Mutations in a minibinder designed against PET54

The target was protein PET54 from Saccharomyces cerevisiae.

Target sequence: MKASSKAIKLVLDHLKSTGRVLGSVESGNSATISEKTASVNKQQQLQEKKPSVLQYRSYNPYLVKEDFLSILPENLYKKRGQFTNELDFQLMKVRDPKYFQFKDQYYLFFNDYNSLTEYIKLTKHSRINKIRVKMTPLAQPLPTLLTKLQRYSKNLYNAFRSSEQYFEGLNEKVDVSGEFTTNQLRSILDSVEEIENKSVLVWNIPTKLRSHDILNYFWFYNIRSSFKIYWDDEMKRNLRFISFENSHDAYRFKRNYHGLLAKELLTLSEKGDAADYSLEMDDSKILIEHLSE

Starting binder sequence: SDEVRYLLERARFILFYAQWLIRFAEYLADQGDYETAIELFNEALEILERALDLLDQARKKAEELGDPSLAEKIRDLMKEAREKLEEAEELIQRAEQMLKEK

The two are predicted to dock like this:
């Protein structure tokens, strides 16, 4: 059945990605005469700290690294999962730092700018899922990008550890001072990937189930933390972050519960009394996103 | 200012939920469950209309505060939400056609 899912995904990508790109890049220039020398140094610093990052905008949240490799000439890559060439990159799905929601874009992190330029050249006539590829170098300076990624990384790390650390950390300043290096960037990306592999976002777990109910019911999944990130009283919808001790349990959890009716989860919790049938039952489905996927 | 920010955050959040409903409905349609897919697409439509209402409230508040730049950004978001609503309507029509062919 994967062919049907692919076909529907192609139709959606075509309908949604009609060239409308959200998230206009913004650069702030404030010219003051008293900083003539400082202005020149800032321009040189910004040019020297240009990140080797491509931005790809897409509404499709299911793209993986292979989708971006498969549009390169075949002779540039070895088959069977090896990516040992000069065009190697890390793929990151760009997410909102508060709710970890996909922002309709991907970053491709290259080792150097020449590799980035060569990738653009080799793919400018390619298509992913029948949609013309448009890869755009990220205009943000490296310090701005590092600050943004560090905010995301810190919030994700705090959520992975506990709800208390997540909520206390939301308003803490993130200071990425000093030298901005590729090693810092790679370190952030690697720690983000490790946590994302062990984490899911879950819509519509019934609000009656508290965190300890979830831990007790799902004891065999080795859950590290579980808490509601957001809830809307009017819509009666909620989003929960769940992290696991290992990635296998995160994948298994999604496989087993994605699409389950929320009310079926209530019947699995101990009620003792069977008489509470008149509670407003939510016919919503549990929707699970694994952060790596 | 705080009210506008709150309305915008709610609208963005429920737009994310609508997107997930659409994705799951598409999965169900892919599996041949067009009836359930249509139900979820219709829920997504209701949510998209609610998001447009929140964005319109935010736009009016931005205009009352005398911030035309913010009001223009909100109009751009509303345009994007309307495009997504039109896409959901097309998906419903396609799912209904597939159901008839079944």
């Amino acid at each position: 059945m994967k062919a049907s899912s692919k076909a529907i995904k192609l139709v959606l990508d075509h309908l949604k990605s009609t060239g409308r790109v959200l998230g206009s890049v913004e650069s702030g220039n404030s010219a003051t005469i008293s900083e003539k020398t400082a202005s020149v140094n800032k321009q040189q610093q910004l040019q020297e700290k240009k990140p080797s990052v491509l931005q790809y905008r897409s509404y499709n949240p299911y793209l993986v690294k292979e989708d971006f490799l498969s549009i390169l000439p075949e002779n540039l890559y070895k088959k069977r999962g090896q990516f040992t060439n000069e065009l190697d990159f890390q793929l990151m799905k760009v997410r909102d730092p508060k709710y970890f929601q996909f922002k309709d874009q991907y970053y491709l992190f290259f080792n150097d700018y020449n590799s980035l330029t060569e990738y653009i050249k080799l793919t400018k006539h390619s298509r992913i899922n029948k949609i013309r590829v448009k890869m755009t170098p990220l205009a943000q300076p490296l310090p701005t990008l590092l600050t943004k990624l560090q905010r995301y990384s810190k919030n994700l790390y705090n959520a992975f550890r506990s709800s208390e650390q997540y909520f206390e950390g939301l308003n803490e300043k993130v200071d990425v001072s000093g030298e901005f290096t590729t090693n810092q960037l790679r370190s952030i990306l690697d720690s983000v990937e490790e946590i994302e592999n062990k984490s899911v976002l879950v819509w519509n777990i019934p609000t009656k189930l508290r965190s300890h109910d979830i831990l007790n019911y799902f004891w065999f999944y080795n859950i590290r933390s579980s808490f509601k990130i957001y809830w809307d009283d009017e819509m009666k919808r909620n989003l929960r972050f769940i992290s696991f001790e290992n990635s296998h349990d995160a994948y298994r959890f999604k496989r087993n519960y994605h699409g389950l009716l929320a009310k079926e989860l209530l019947t699995l919790s101990e009620k003792g009394d069977a008489a509470d049938y008149s509670l407003e039952m939510d016919d919503s489905k549990i929707l699970i996103e694994h952060l790596s996927e | 200012s705080d009210e506008v920010r709150y309305l915008l955050e709610r609208a963005r959040f429920i737009l994310f939920y609508a997107q997930w409903l659409i994705r799951f409905a598409e999965y169900l349609a892919d599996q041949g469950d067009y009836e359930t897919a249509i139900e979820l697409f219709n829920e997504a439509l209701e949510i998209l209309e609610r998001a447009l209402d929140l964005l319109d409230q935010a736009r009016k508040k931005a205009e009352e505060l005398g911030d035309p730049s913010l009001a223009e950004k909100i109009r751009d978001l509303m345009k994007e939400a309307r495009e997504k609503l039109e896409e959901a309507e097309e998906l419903i029509q396609r799912a209904e056609q597939m159901l008839k062919e079944k």

All structures and effects on binding described here were computed by a model, and none was measured.

Trial 1. Compared with the starting design, the binder carrying Y27Q+R50K showed essentially no change in predicted affinity. In helix 1, Q27 grazed target Y62 and H258, whereas Y27 had made no stable contact. In helix 2, K50 lay against target M235 without arginine's salt bridge to E234. New contacts between the two chains' N-termini may have offset losses, which included the salt bridge from binder E9 to target K98. The starting design remained the incumbent.

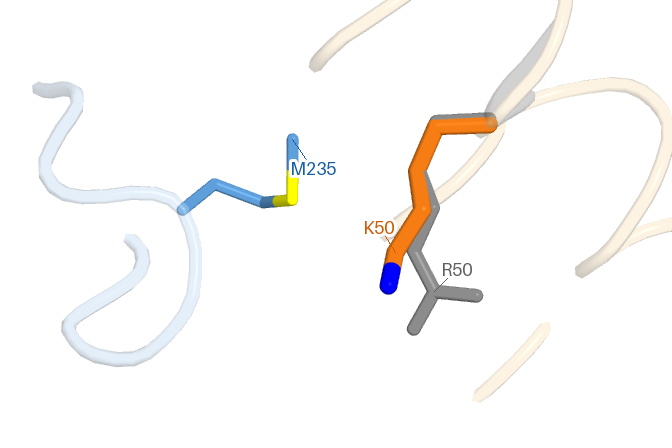
R50K beside target M235, with the old binder superposed on the new pose (old side chain gray, new orange, target residues blue). Dashes in these pictures mark polar contacts in a single prediction; some don't hold up in repeat predictions, and the text doesn't count them.

Trial 2. After R50K+E87L, the computed affinity was about the same. This time K50 preserved the salt bridge to target E234. In helix 3, leucine replaced an unengaged glutamate and met target L12 and L15. This hydrophobic pairing brought no net benefit, perhaps because binder Y17 lost its hydrogen bond to target N204 and binder F24 left target H258. Neither mutation was kept.

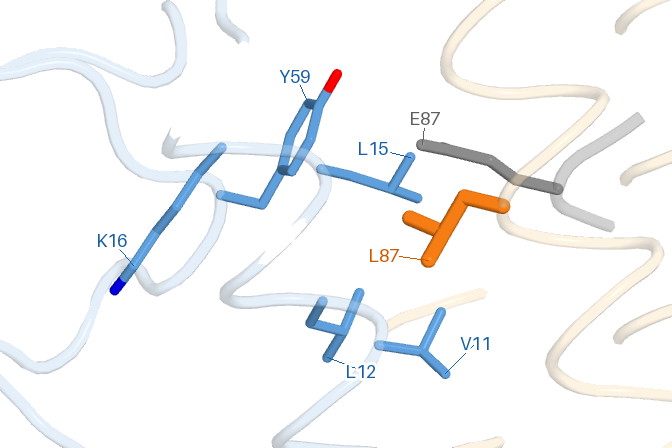
E87L with target V11, L12, L15, K16 and Y59.

Trial 3. Grafting Y27E+R50K onto the incumbent improved its predicted grip on the target. E27 gained a hydrogen bond to target Y62, while K50 maintained the salt bridge to target E234. The variant differed from that of trial 1 only at position 27, suggesting that glutamate helped in this background, possibly because a carboxylate accepts hydrogen bonds more strongly than an amide. This design became the incumbent.

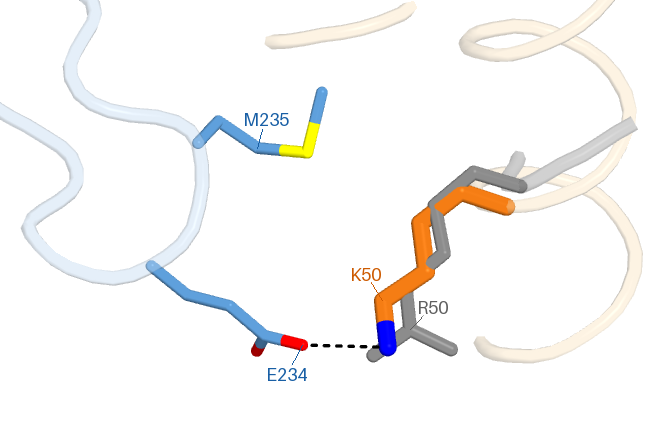
R50K with target E234 and M235.

Trial 4. Relative to the incumbent, the binder carrying R10N+F13M+Y17F+F24Q showed a large loss of predicted affinity. Along helix 1, R10 had paired with target D232 and E234, and F13 had rested on a target patch including W203, Y230 and L239. Y17 had hydrogen-bonded to target N204 and R237, and F24 had covered target H258, G259, K285 and L287. The variant could not be placed reliably, and the loss could not be apportioned among the missing charge, rings and hydroxyl. It was discarded.

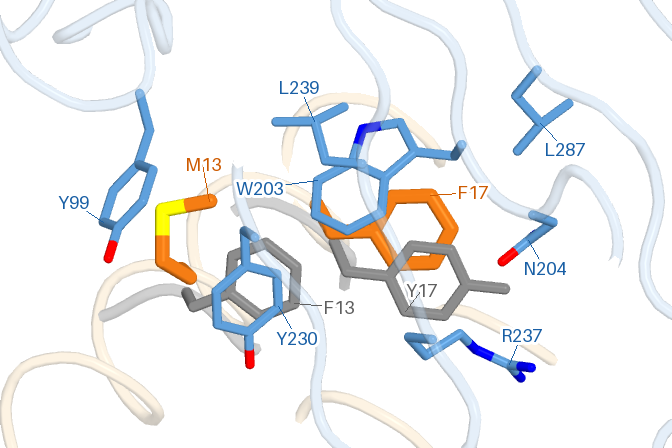
F13M+Y17F amid target Y99, W203, N204, Y230, R237, L239 and L287.

Trial 5. After Y17G+E27F, the modelled affinity was far lower. No dependable pose emerged, leaving only the old contacts as a guide. Glycine removed the ring that had lain against target W203, along with its hydrogen-bonding hydroxyl, and may also have destabilized helix 1. Phenylalanine could not reproduce the hydrogen bond from E27 to target Y62. The incumbent was retained.

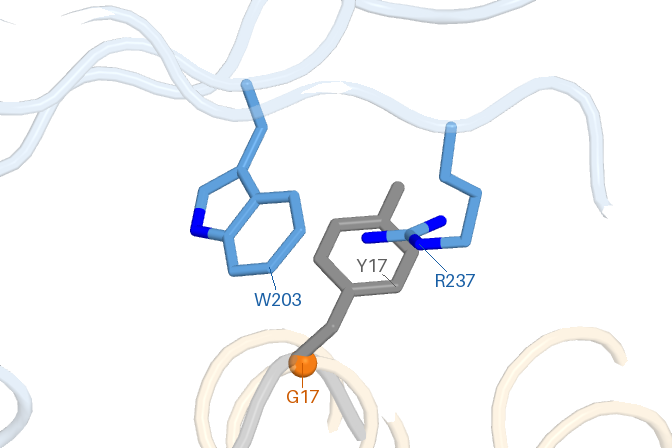
Y17G with target W203 and R237, the old binder superposed on the new pose.

Trial 6. Adding I14L+E27Q+L28E to the incumbent left its predicted grip about unchanged. All three positions lay in helix 1. L14 settled against target M235, which isoleucine had only brushed, Q27 kept the hydrogen bond to target Y62, and position 28 stayed out of steady contact. Elsewhere, binder F16 gained contact with target Y99, while binder F24 lost contact with target G259. The mutations were not adopted.

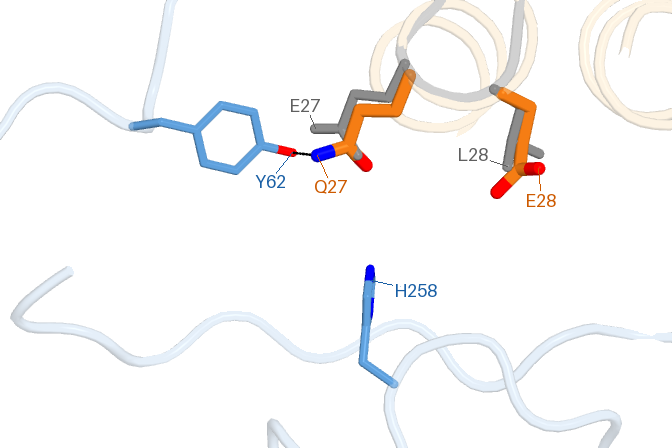
E27Q+L28E with target Y62 and H258, the old binder superposed on the new pose.

Trial 7. Compared with the incumbent, the binder carrying I14L+E27Y+E87L+M98K showed a slight gain in predicted affinity. The pose shifted, and L14 again met target M235. The restored Y27 gave up the hydrogen bond to target Y62, which was therefore dispensable here. In helix 3, L87 only skimmed target L15, and position 98 remained unengaged. Hydrophobic contact at L14 may have contributed, although it had accompanied no gain in trial 6. All four mutations were carried forward.

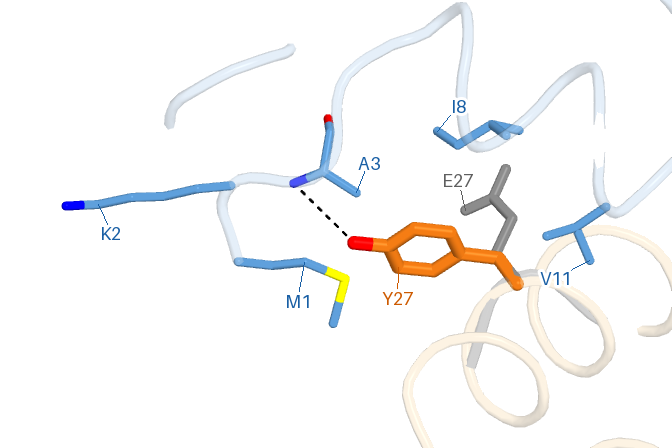
E27Y with target M1, K2, A3, I8 and V11, the old binder superposed on the new pose.

Trial 8. After Y6R+E90Q+L91R, the expected affinity was much the same. Neither position 6 in helix 1 nor positions 90 and 91 in helix 3 touched the target consistently, before or after, which probably explained the tolerance. In a shifted pose, binder Q19 gained a hydrogen bond to target D104, while binder E9 lost its packing against target Y99. The incumbent stood.

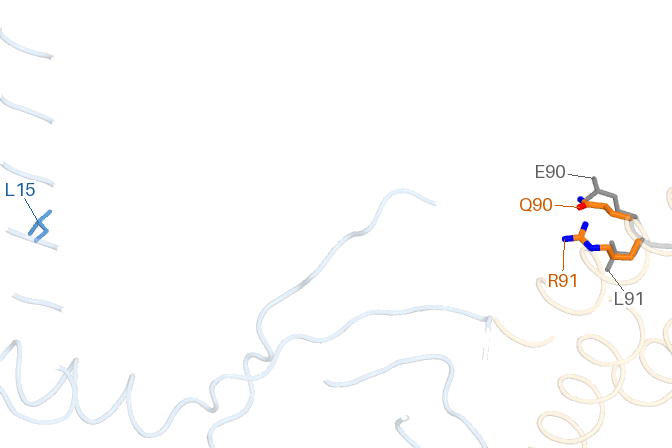
E90Q+L91R with target L15.

Trial 9. Grafting Y6R+Y27E+E90Q onto the incumbent made little difference to its modelled grip. Positions 6 and 90 again found no lasting partner, and E27, replacing an unengaged tyrosine, only brushed target Y62 and H258. The pose shifted, bringing binder R10 against target Y230 and D232 but placing binder R5 near the like-charged target K98. These effects may have cancelled, and the variant was set aside.

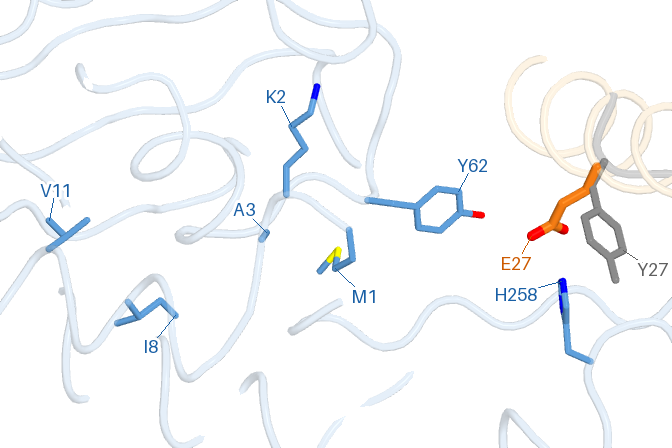
Y27E with target Y62, H258 and N-terminal residues including I8 and V11.

Trial 10. Relative to the incumbent, the binder carrying F24Y+Y27E showed a slight loss of predicted affinity. Y24 retained phenylalanine's contacts with target H258 and L287 but lost those with target G259 and K285, while E27 regained the hydrogen bond to target Y62. Because Y27E had been tolerated in other combinations, a poor fit of the added hydroxyl at position 24 was the likelier cause, though it was not tested alone. Neither mutation was kept.

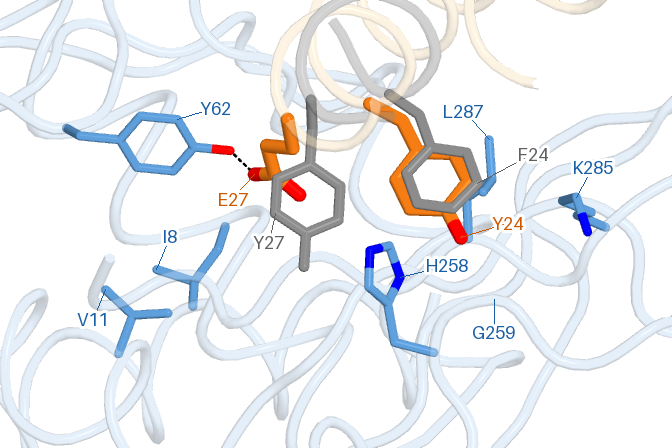
F24Y+Y27E with target I8, V11, Y62, H258, G259, K285 and L287.

Trial 11. After F16Y+T36E+L91R, the predicted affinity was higher. In helix 1, Y16 kept phenylalanine's contacts with target Q101 and W203, exchanged target D96 and Y99 for F102, and hydrogen-bonded to the target's F102 backbone and E289. Here an added hydroxyl had polar partners within reach. In helix 2, E36 formed a salt bridge with target K285, which threonine had scarcely reached, while position 91 remained unengaged. The pose also shifted, bringing binder W20 onto target Y62 and binder L21 onto target L287. The new polar bonds plausibly drove the gain, but no mutation was isolated. This design became the incumbent.

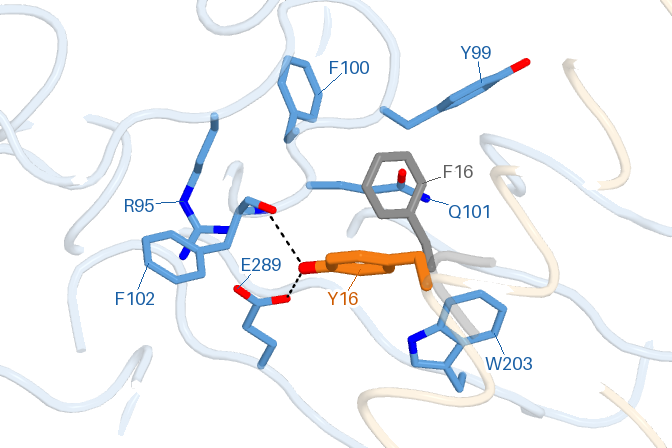
F16Y amid target R95, Y99, F100, Q101, F102, W203 and E289.

Trial 12. Introducing R12H+K84R left the incumbent's computed grip about unchanged. Neither position had held a stable contact. In helix 1, H12 now hydrogen-bonded to target Q101 and the backbone of target H14 and L15, while R84 in helix 3 bonded to the backbone of target T18. These additions may have been offset as binder Y16 parted from target W203 and binder W20 from target Y62. The pair was not adopted.

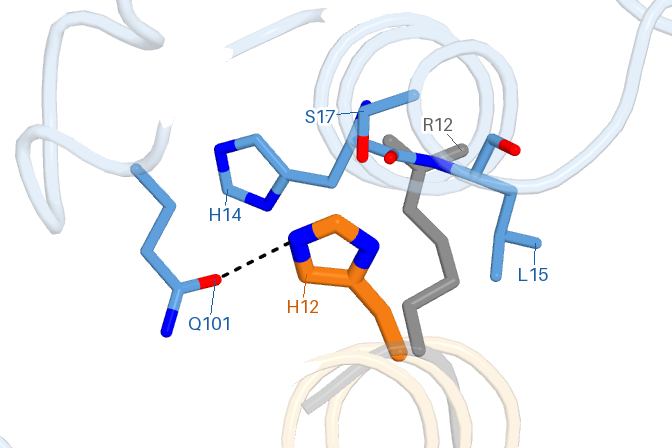
R12H with target H14, L15, S17 and Q101, the old binder superposed on the new pose.

Trial 13. Compared with the incumbent, the binder carrying R12H alone showed no appreciable change in predicted affinity. H12 merely grazed target Q101, and binder R23 lost its salt bridge to target D104. The histidine's hydrogen bonds from trial 12 did not recur, suggesting that they were not a robust feature of this mutation. R12 was retained.

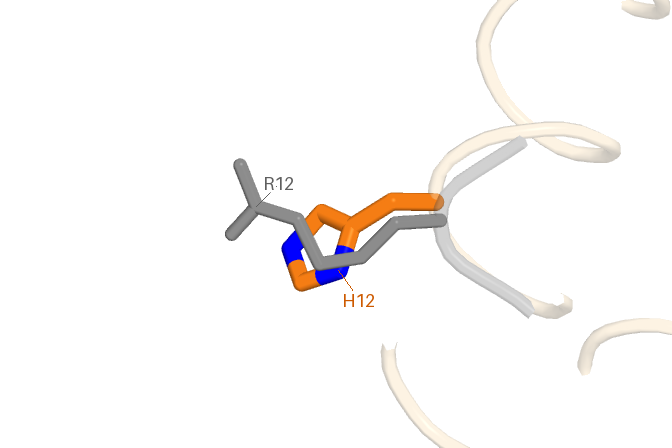
R12H, with no target residue near enough to be drawn.

Trial 14. After R10K+L40F, the modelled affinity was far lower. R10 had bridged target D232 and E234, whereas K10 paired only with E234. In helix 2, F40 lay against target K285, as leucine had. Binder F13 also lost contact with target N238 and L239, and a new salt bridge from binder R12 to target D96 did not compensate. Arginine's broad guanidinium group probably spanned the acidic pair better than lysine's amine, although a cost from the bulkier F40 could not be excluded. The variant was discarded.

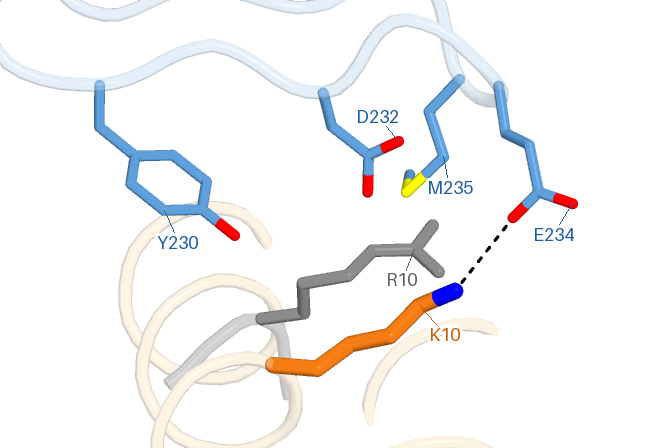
R10K with target Y230, D232, E234 and M235.

The best design overall came from trial 11 and differed from the start by I14L+F16Y+T36E+R50K+E87L+L91R+M98K. It was predicted to bind far better than the starting design, with moderate confidence in the modelled interface.

Final binder sequence: SDEVRYLLERARFLLYYAQWLIRFAEYLADQGDYEEAIELFNEALEILEKALDLLDQARKKAEELGDPSLAEKIRDLMKEAREKLELAEERIQRAEQKLKEK

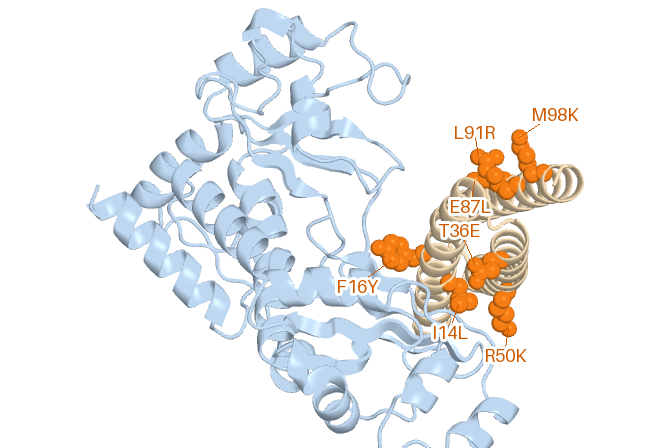
The final complex, with the target pale blue, the binder pale orange and side chains that differ from the start shown as orange spheres.

The predictions favored an interface carried by an aromatic face on binder helix 1. F13, Y16 and Y17 gathered around target W203, W20 met target Y62 and E289, and F24 covered the target patch around H258 and L287. Leucines 14 and 21 added hydrophobic contact with target M235 and L287, respectively. Tyrosine suited positions 16 and 17, where it found hydrogen-bond partners, whereas phenylalanine appeared preferable at 24.

Around this face, the predictions favored complementary charges: binder E9 with target K98, R10 with target D232 and E234, and R23 with target D104. On helix 2, E36, E43 and K50 paired with target K285, R237 and E234, respectively. Binder position 27 accepted several side chains, and extra contacts with the target's N-terminal segment brought no consistent benefit. The changes to avoid, each tested only in combination, were replacing binder R10, even with lysine, and stripping rings or hydrogen-bonding groups from the aromatic face.